The binder covered a patch of RelE, a bacterial addiction module toxin, that spanned a helix, a loop and a stretch of strand. Charged and polar side chains lined the helix, the loop offered greasy and aromatic ones, and the strand carried both kinds. The binder was a nanobody, numbered here sequentially along its chain.

Target: MKLEFIYYSTRVERVILGLPKDLLTDFFAVQKMMIENGPNLGLPYTRAMGDGLFEIRLEAKDNIARVFYCTFKKSNIVILHSFIKKTRTTPDRELQLAKKRLKEVKQNG

Starting nanobody: QVKLQQSGGGLVQPGGSLRLSCAASESIGSEDVMGWYRQAPGNQRELVATIFYNGKTNYADSVKGRFTISRDNAKNTVYLQMNNLEPGDTAVYYCNLVRLDPDWRRQHYWGQGTQVTVSS

Structure prediction before any mutation:
Amino acid sequence: MKLEFIYYSTRVERVILGLPKDLLTDFFAVQKMMIENGPNLGLPYTRAMGDGLFEIRLEAKDNIARVFYCTFKKSNIVILHSFIKKTRTTPDRELQLAKKRLKEVKQNG
Amino acid sequence: QVKLQQSGGGLVQPGGSLRLSCAASESIGSEDVMGWYRQAPGNQRELVATIFYNGKTNYADSVKGRFTISRDNAKNTVYLQMNNLEPGDTAVYYCNLVRLDPDWRRQHYWGQGTQVTVSS
């Protein structure tokens, strides 16, 4: 079964597609790897965050971003939230938004 | 700092085969990803194949079914078996290692490059 990427909302999709070009290029590269190898590549590209939440770790010369996702059924990756990383740690508000959306995806199935 | 030493390559006729090797100067860890890139004159360097520590692989569409990446962990070596070579495969091939640096950023290390020429 081929993996399909689904966005939580059109706003989430627009944020991803509006990333700086080098980060967007990295997103598509990691996406291709996930399609070929499954949703859980592991470091350095992805990381499990617990409770069914995962992150894609985007890297470019001058920018870092994180893209939170979950799996839905066996073949779907749902992109929940993304942000450009400005600090060494993930701001709590970004994580909580992703967790809220994860809960909604699990409940609304 | 890890060093990557490549070997193999050369001139081959269309339809022929070559095997590239790349030895790392230190052990390859479970979070390291190795791979091969290639660059033809006038073109950007492009990904050819990657191999994860757990053995999962990823290939460029243009080489899928013809190229096979593999590794020997005891020798810290990655290989690229290239079959059914075409003139479009002519390029300098670069071994690559991706590793997290202390700041949790992806760091790329590159081999010296190996010329592969497929003459028609």

All structures and outcomes here came from a model and are plausible but untested predictions. Each mutant was compared with the parent, the best design up to that point.

## Mutant 1: R106Y

The predicted effect of R106Y was strongly negative. Arg106, in the binder's CDR3, had formed a salt bridge with the target's Asp26 and lain against Pro44, Tyr45 and Glu59. The mutant could not be placed reliably, probably because tyrosine brought no positive charge to this acidic site.

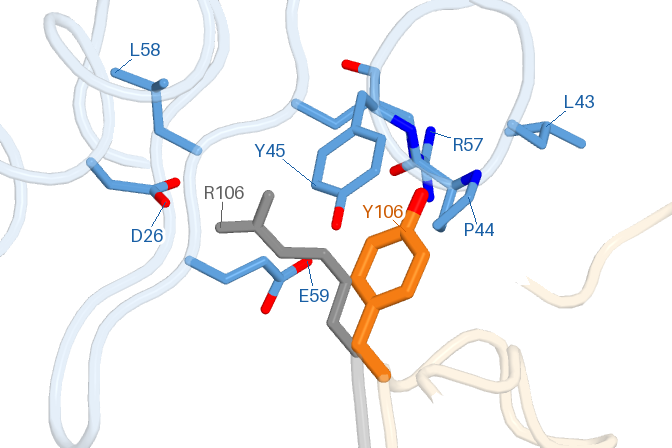
R106Y overlaid on the parent's pose near Asp26, Tyr45 and Glu59, with the old side chain gray, the new one orange and target residues blue. Each close-up shows one of several predicted models, with close polar atoms joined by dashes; the description keeps to bonds found in a majority of the models.

## Mutant 2: T57E/D103L/R106Y

T57E/D103L/R106Y was heavily disfavored by the calculation. In the parent, the backbone of Thr57 in CDR2 had hydrogen-bonded to the target's Asn37, and Asp103 in CDR3 had paired with the target's Arg88. No dependable pose emerged. Since R106Y had been so costly alone, little could be learned about the other replacements.

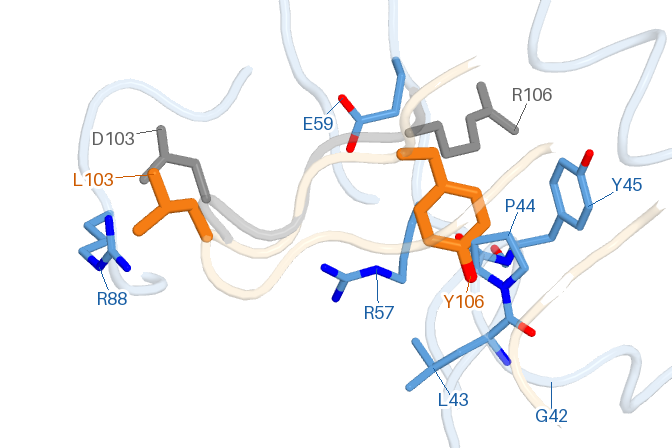
R106Y and D103L overlaid on the parent's pose near Tyr45, Glu59 and Arg88.

## Mutant 3: Y59A

Y59A was predicted to be harmful. Tyr59 in CDR2 had bonded to the target's Lys32 through its backbone, which alanine could also supply, yet the pose became uncertain. The contacts did not explain this; perhaps the ring supported the nanobody's own structure.

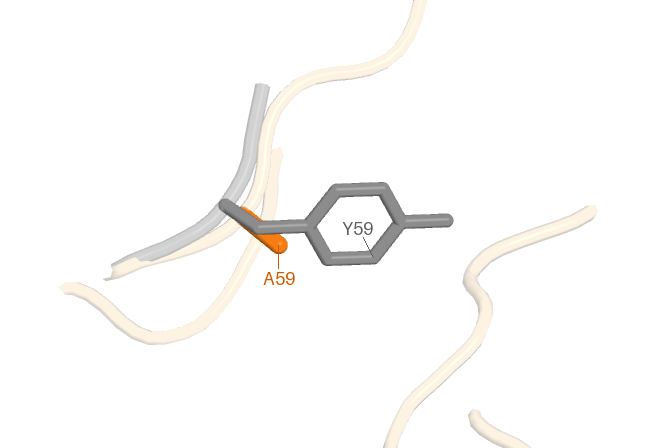
Y59A overlaid on the parent's pose, with no target residue near enough to draw.

## Mutant 4: E31D/F52L/T57H

E31D/F52L/T57H was predicted to stabilize the complex and became the parent. Asp31 in CDR1 touched the target's Leu43, as glutamate had. Leu52 in CDR2 kept the nonpolar contact with Leu41 but not that with Tyr45, and His57 preserved the backbone bond to Asn37.

Elsewhere, the binder's Lys56 gained a hydrogen bond to the backbone of the target's Asn40, and Arg106 a salt bridge with Glu59. The shorter side chains at 31 and 52 may have let the binder settle differently, but no single replacement could be credited.

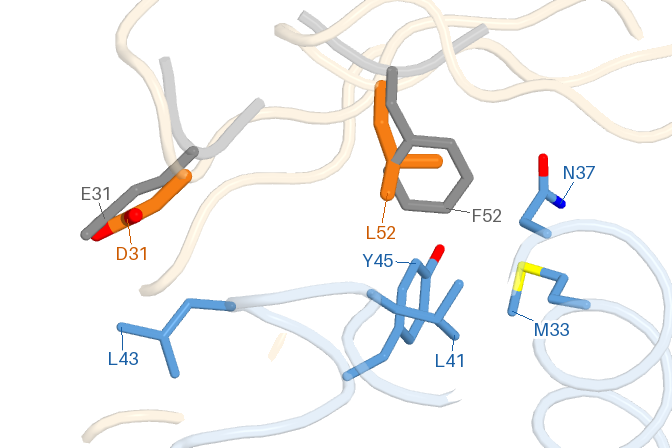
F52L and E31D beside the target's Leu41, Leu43 and Tyr45.

## Mutant 5: N58Y/L100E

The calculation strongly disfavored N58Y/L100E. Asn58 in CDR2 had hydrogen-bonded to the target's Lys32 and rested on Met33, while Leu100 in CDR3 had covered Leu43 and Pro44. The mutant had no trustworthy pose. A bulky ring may have crowded the helix, or a charge may have suited the greasy loop poorly.

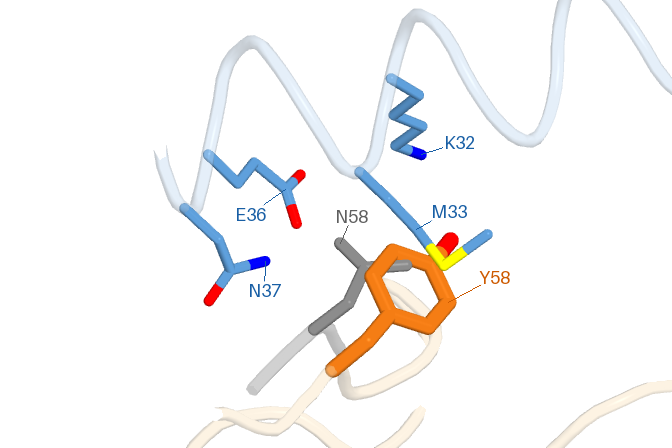
N58Y beside the target's Lys32, Met33, Glu36 and Asn37.

## Mutant 6: K56Y

K56Y had a positive predicted effect and was carried forward. Lys56 in CDR2 had touched the target's Asn37 and hydrogen-bonded to the backbones of Asn37 and Asn40. Tyrosine gave up those bonds but lay against both Asn37 and Leu41. Covering nonpolar surface with a broad ring seemed to be worth more than polar bonds, which must compete with water.

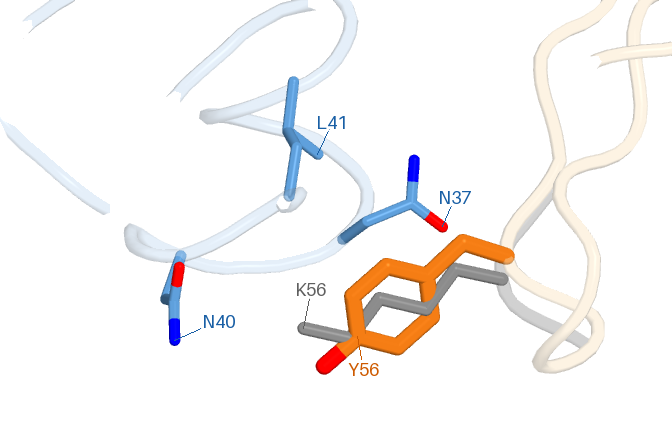
K56Y beside the target's Asn37, Asn40 and Leu41.

## Mutant 7: Y59Q/D103F

Y59Q/D103F was predicted to destabilize the complex. The binder's Gln59 kept the backbone bond to the target's Lys32. Asp103 had only grazed Arg88 in this parent, and phenylalanine found no lasting partner. Such small contact changes left the cause unclear, though losing Tyr59 had been costly before.

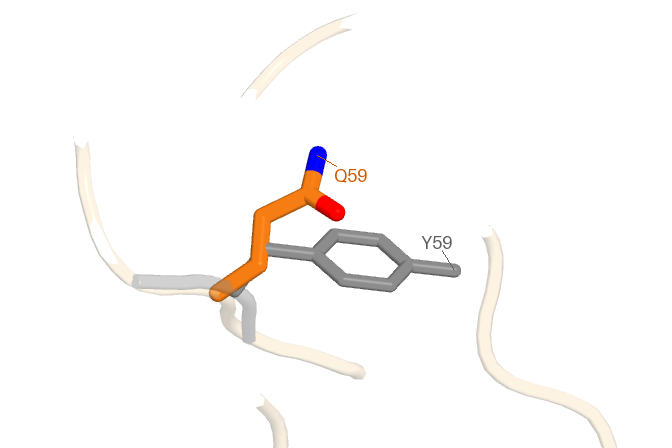
Y59Q, with no target residue close enough to appear.

## Mutant 8: D31G/N58D/R106G

D31G/N58D/R106G was predicted to be very harmful. The pose became unreliable after changes to the binder side chains that had met the target's Leu43, Lys32 and Met33, and to the arginine that bridged Asp26 and Glu59. Losing Arg106 was a likely cause, though the other replacements may have contributed.

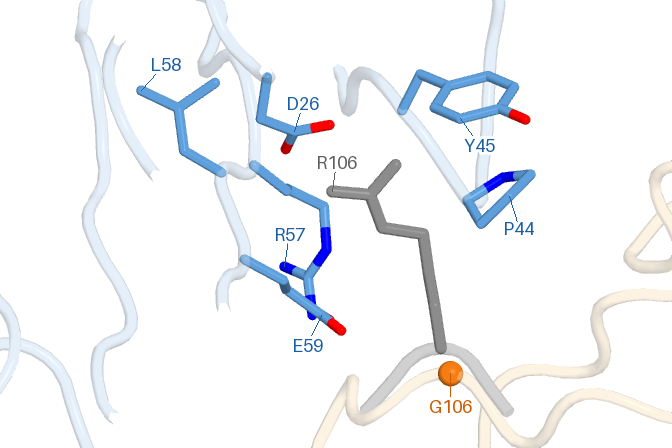
R106G overlaid on the parent's pose near Asp26, Pro44, Tyr45 and Glu59.

## Mutant 9: R106K

For R106K, the calculation gave a sharply negative result. Lysine kept the positive charge, but the model could no longer settle on a pose. Charge alone was apparently insufficient: arginine's longer reach and flat guanidinium group probably let it engage the target's Asp26 and Glu59 together while lying against Pro44 and Tyr45.

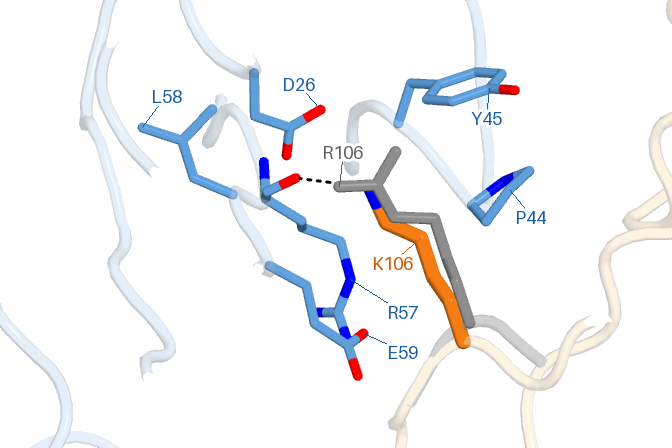
R106K among the target's Asp26, Pro44, Tyr45 and Glu59.

## Mutant 10: S30T/N58S

S30T/N58S was predicted to be helpful, and this mutant took over as parent. Position 30 in CDR1 had no stable target contact before or after. Ser58 lost asparagine's contact with the target's Met33 but hydrogen-bonded to Glu36 as well as Lys32, and Arg106 gained a bond to the backbone of the target's Arg57. A small hydroxyl able to donate and accept hydrogen bonds plausibly suited the helix, although N58S was never tried alone.

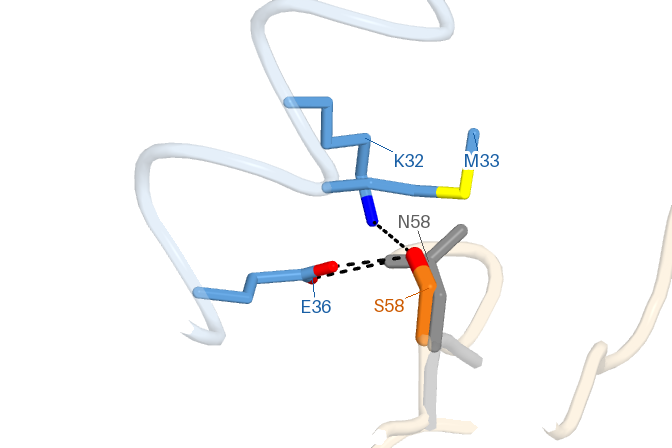
N58S beside the target's Lys32, Met33 and Glu36.

## Mutant 11: Y56Q

Y56Q was predicted to destabilize the complex severely. Glutamine touched the target's Asn37 and bonded to its backbone but lost Leu41, and the binder's Ser58 lost its bond to Lys32. New links from the binder's Asp61, Asp103 and Trp104 to the target's Lys32, Arg88 and Arg57, respectively, evidently did not compensate. More polar contacts did not guarantee a better prediction.

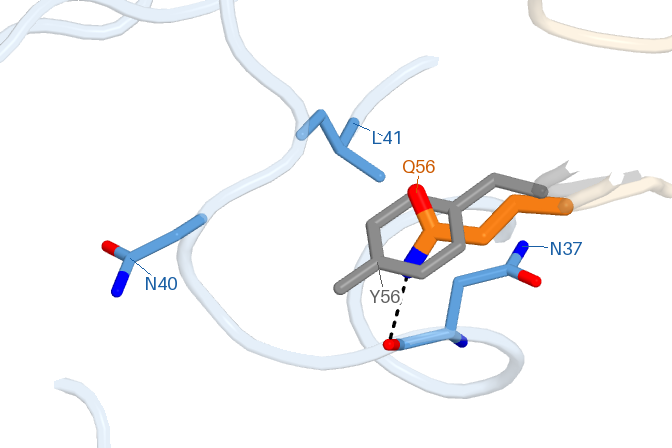
Y56Q beside the target's Asn37, Asn40 and Leu41.

## Mutant 12: Y56G

The predicted effect of Y56G was negative. With no side chain, the binder's position 56 only brushed the target's Asn37 and no longer reached Leu41, again suggesting that the ring mattered. The contacts did not show why glycine cost less than glutamine.

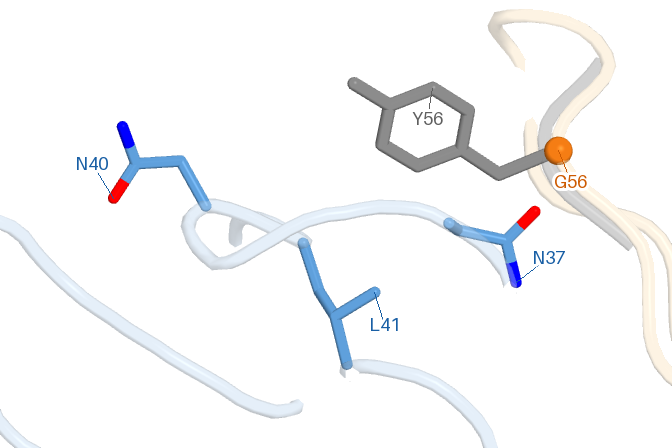
Y56G beside the target's Asn37, Asn40 and Leu41.

## Mutant 13: Y56K

Y56K, a return to the starting residue, was disfavored by the calculation. The binder's lysine touched the target's Asn37 and bonded to the backbone of Asn40 but missed Leu41. Of the residues tried here, only tyrosine reached that leucine, the likeliest source of its advantage.

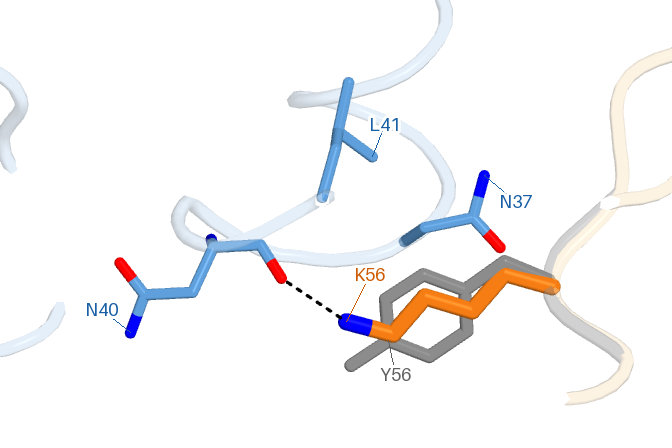
Y56K beside the target's Asn37, Asn40 and Leu41.

## Mutant 14: Y59E/R105F

Y59E/R105F was predicted to be harmful. The binder's position 59 again kept its backbone bond to the target's Lys32. Phe105 in CDR3 retained contact with Ile64 but lost arginine's salt bridge to the target's Glu59 and its bond to the backbone of Ala60. The binder's Asp103 gained a salt bridge to Arg88, and Trp104 met Leu43 and Arg57, apparently to little avail. Either replacement could have been responsible.

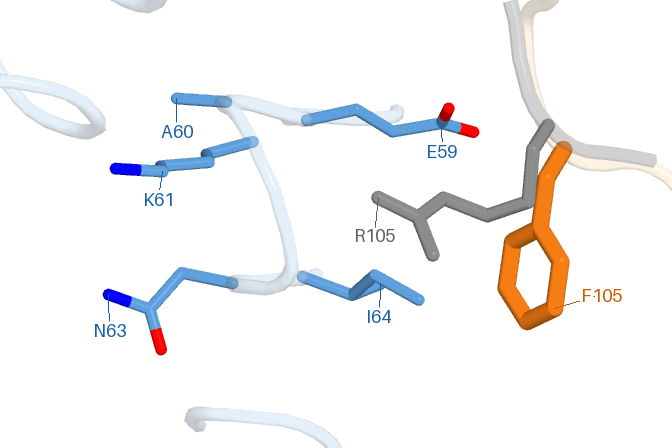
R105F beside the target's Glu59, Ala60 and Ile64.

## Mutant 15: L52G/S58G

L52G/S58G had a strongly negative predicted effect. In the parent, the binder's Leu52 had rested on the target's Leu41 and Tyr45, and Ser58 had bonded to Lys32 and Glu36. With both side chains gone, no convincing pose remained. The glycines may also have loosened CDR2.

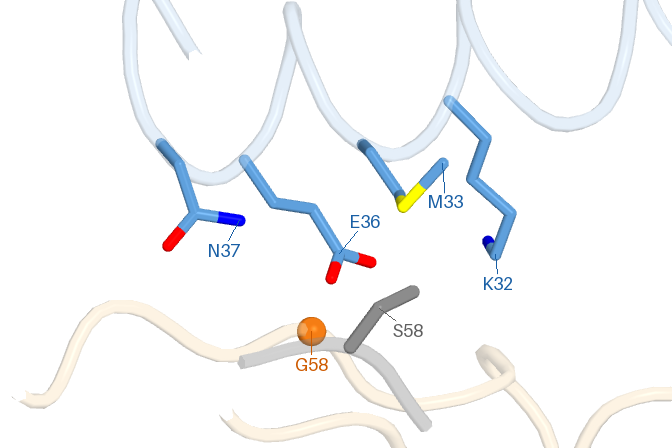
S58G beside the target's Lys32, Met33, Glu36 and Asn37.

## Mutant 16: V98W

The calculation came out heavily against V98W. Val98 in CDR3 had only skimmed the target's Pro44, and with tryptophan the pose was uncertain. A light contact did not necessarily mean spare room, and the large ring probably crowded the interface.

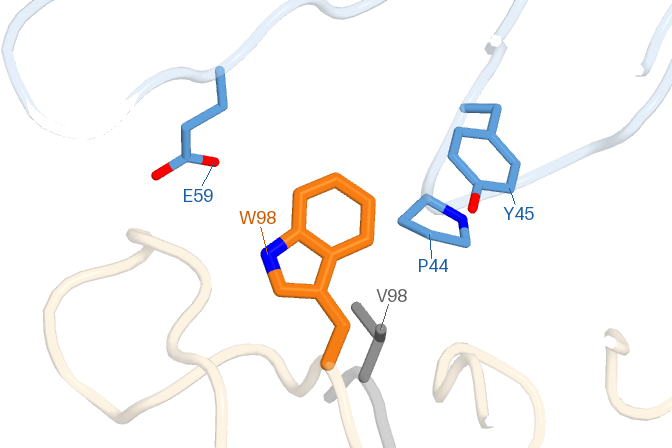
V98W near the target's Pro44, Tyr45 and Glu59.

## What the target wanted

The best design was mutant 10, which carried S30T/E31D/F52L/K56Y/T57H/N58S. It was predicted to be far better than the starting nanobody, with a confidently modelled interface.

Final nanobody: QVKLQQSGGGLVQPGGSLRLSCAASESIGTDDVMGWYRQAPGNQRELVATILYNGYHSYADSVKGRFTISRDNAKNTVYLQMNNLEPGDTAVYYCNLVRLDPDWRRQHYWGQGTQVTVSS

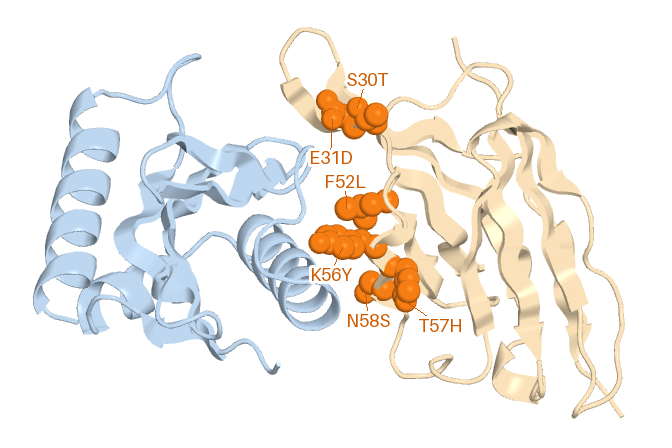
The final complex, with the target pale blue, the binder pale orange and the changed side chains as orange spheres.

Above all, the predictions favored arginine at binder position 106, between the target's Asp26 and Glu59; even lysine was a poor substitute. Arg105 also paired with Glu59, though its contribution was never isolated.

Over the target's loop, from Leu41 to Tyr45, they favored mostly nonpolar cover from the binder's Val33, Leu52 and Leu100, with Asp31 touching Leu43 and an aromatic ring at 56 reaching Leu41. Along the helix, the favored design used a small hydroxyl at 58 to meet Lys32 and Glu36, plus backbone bonds from His57 and Tyr59.

The calculation argued against replacing Arg106 or Tyr59, putting glycine or a flexible polar side chain at 56, and adding a bulky ring at 98. With less certainty, because the replacements came in groups, it also argued against bulk at 58, a negative charge at 100, and glycines at 52 and 58.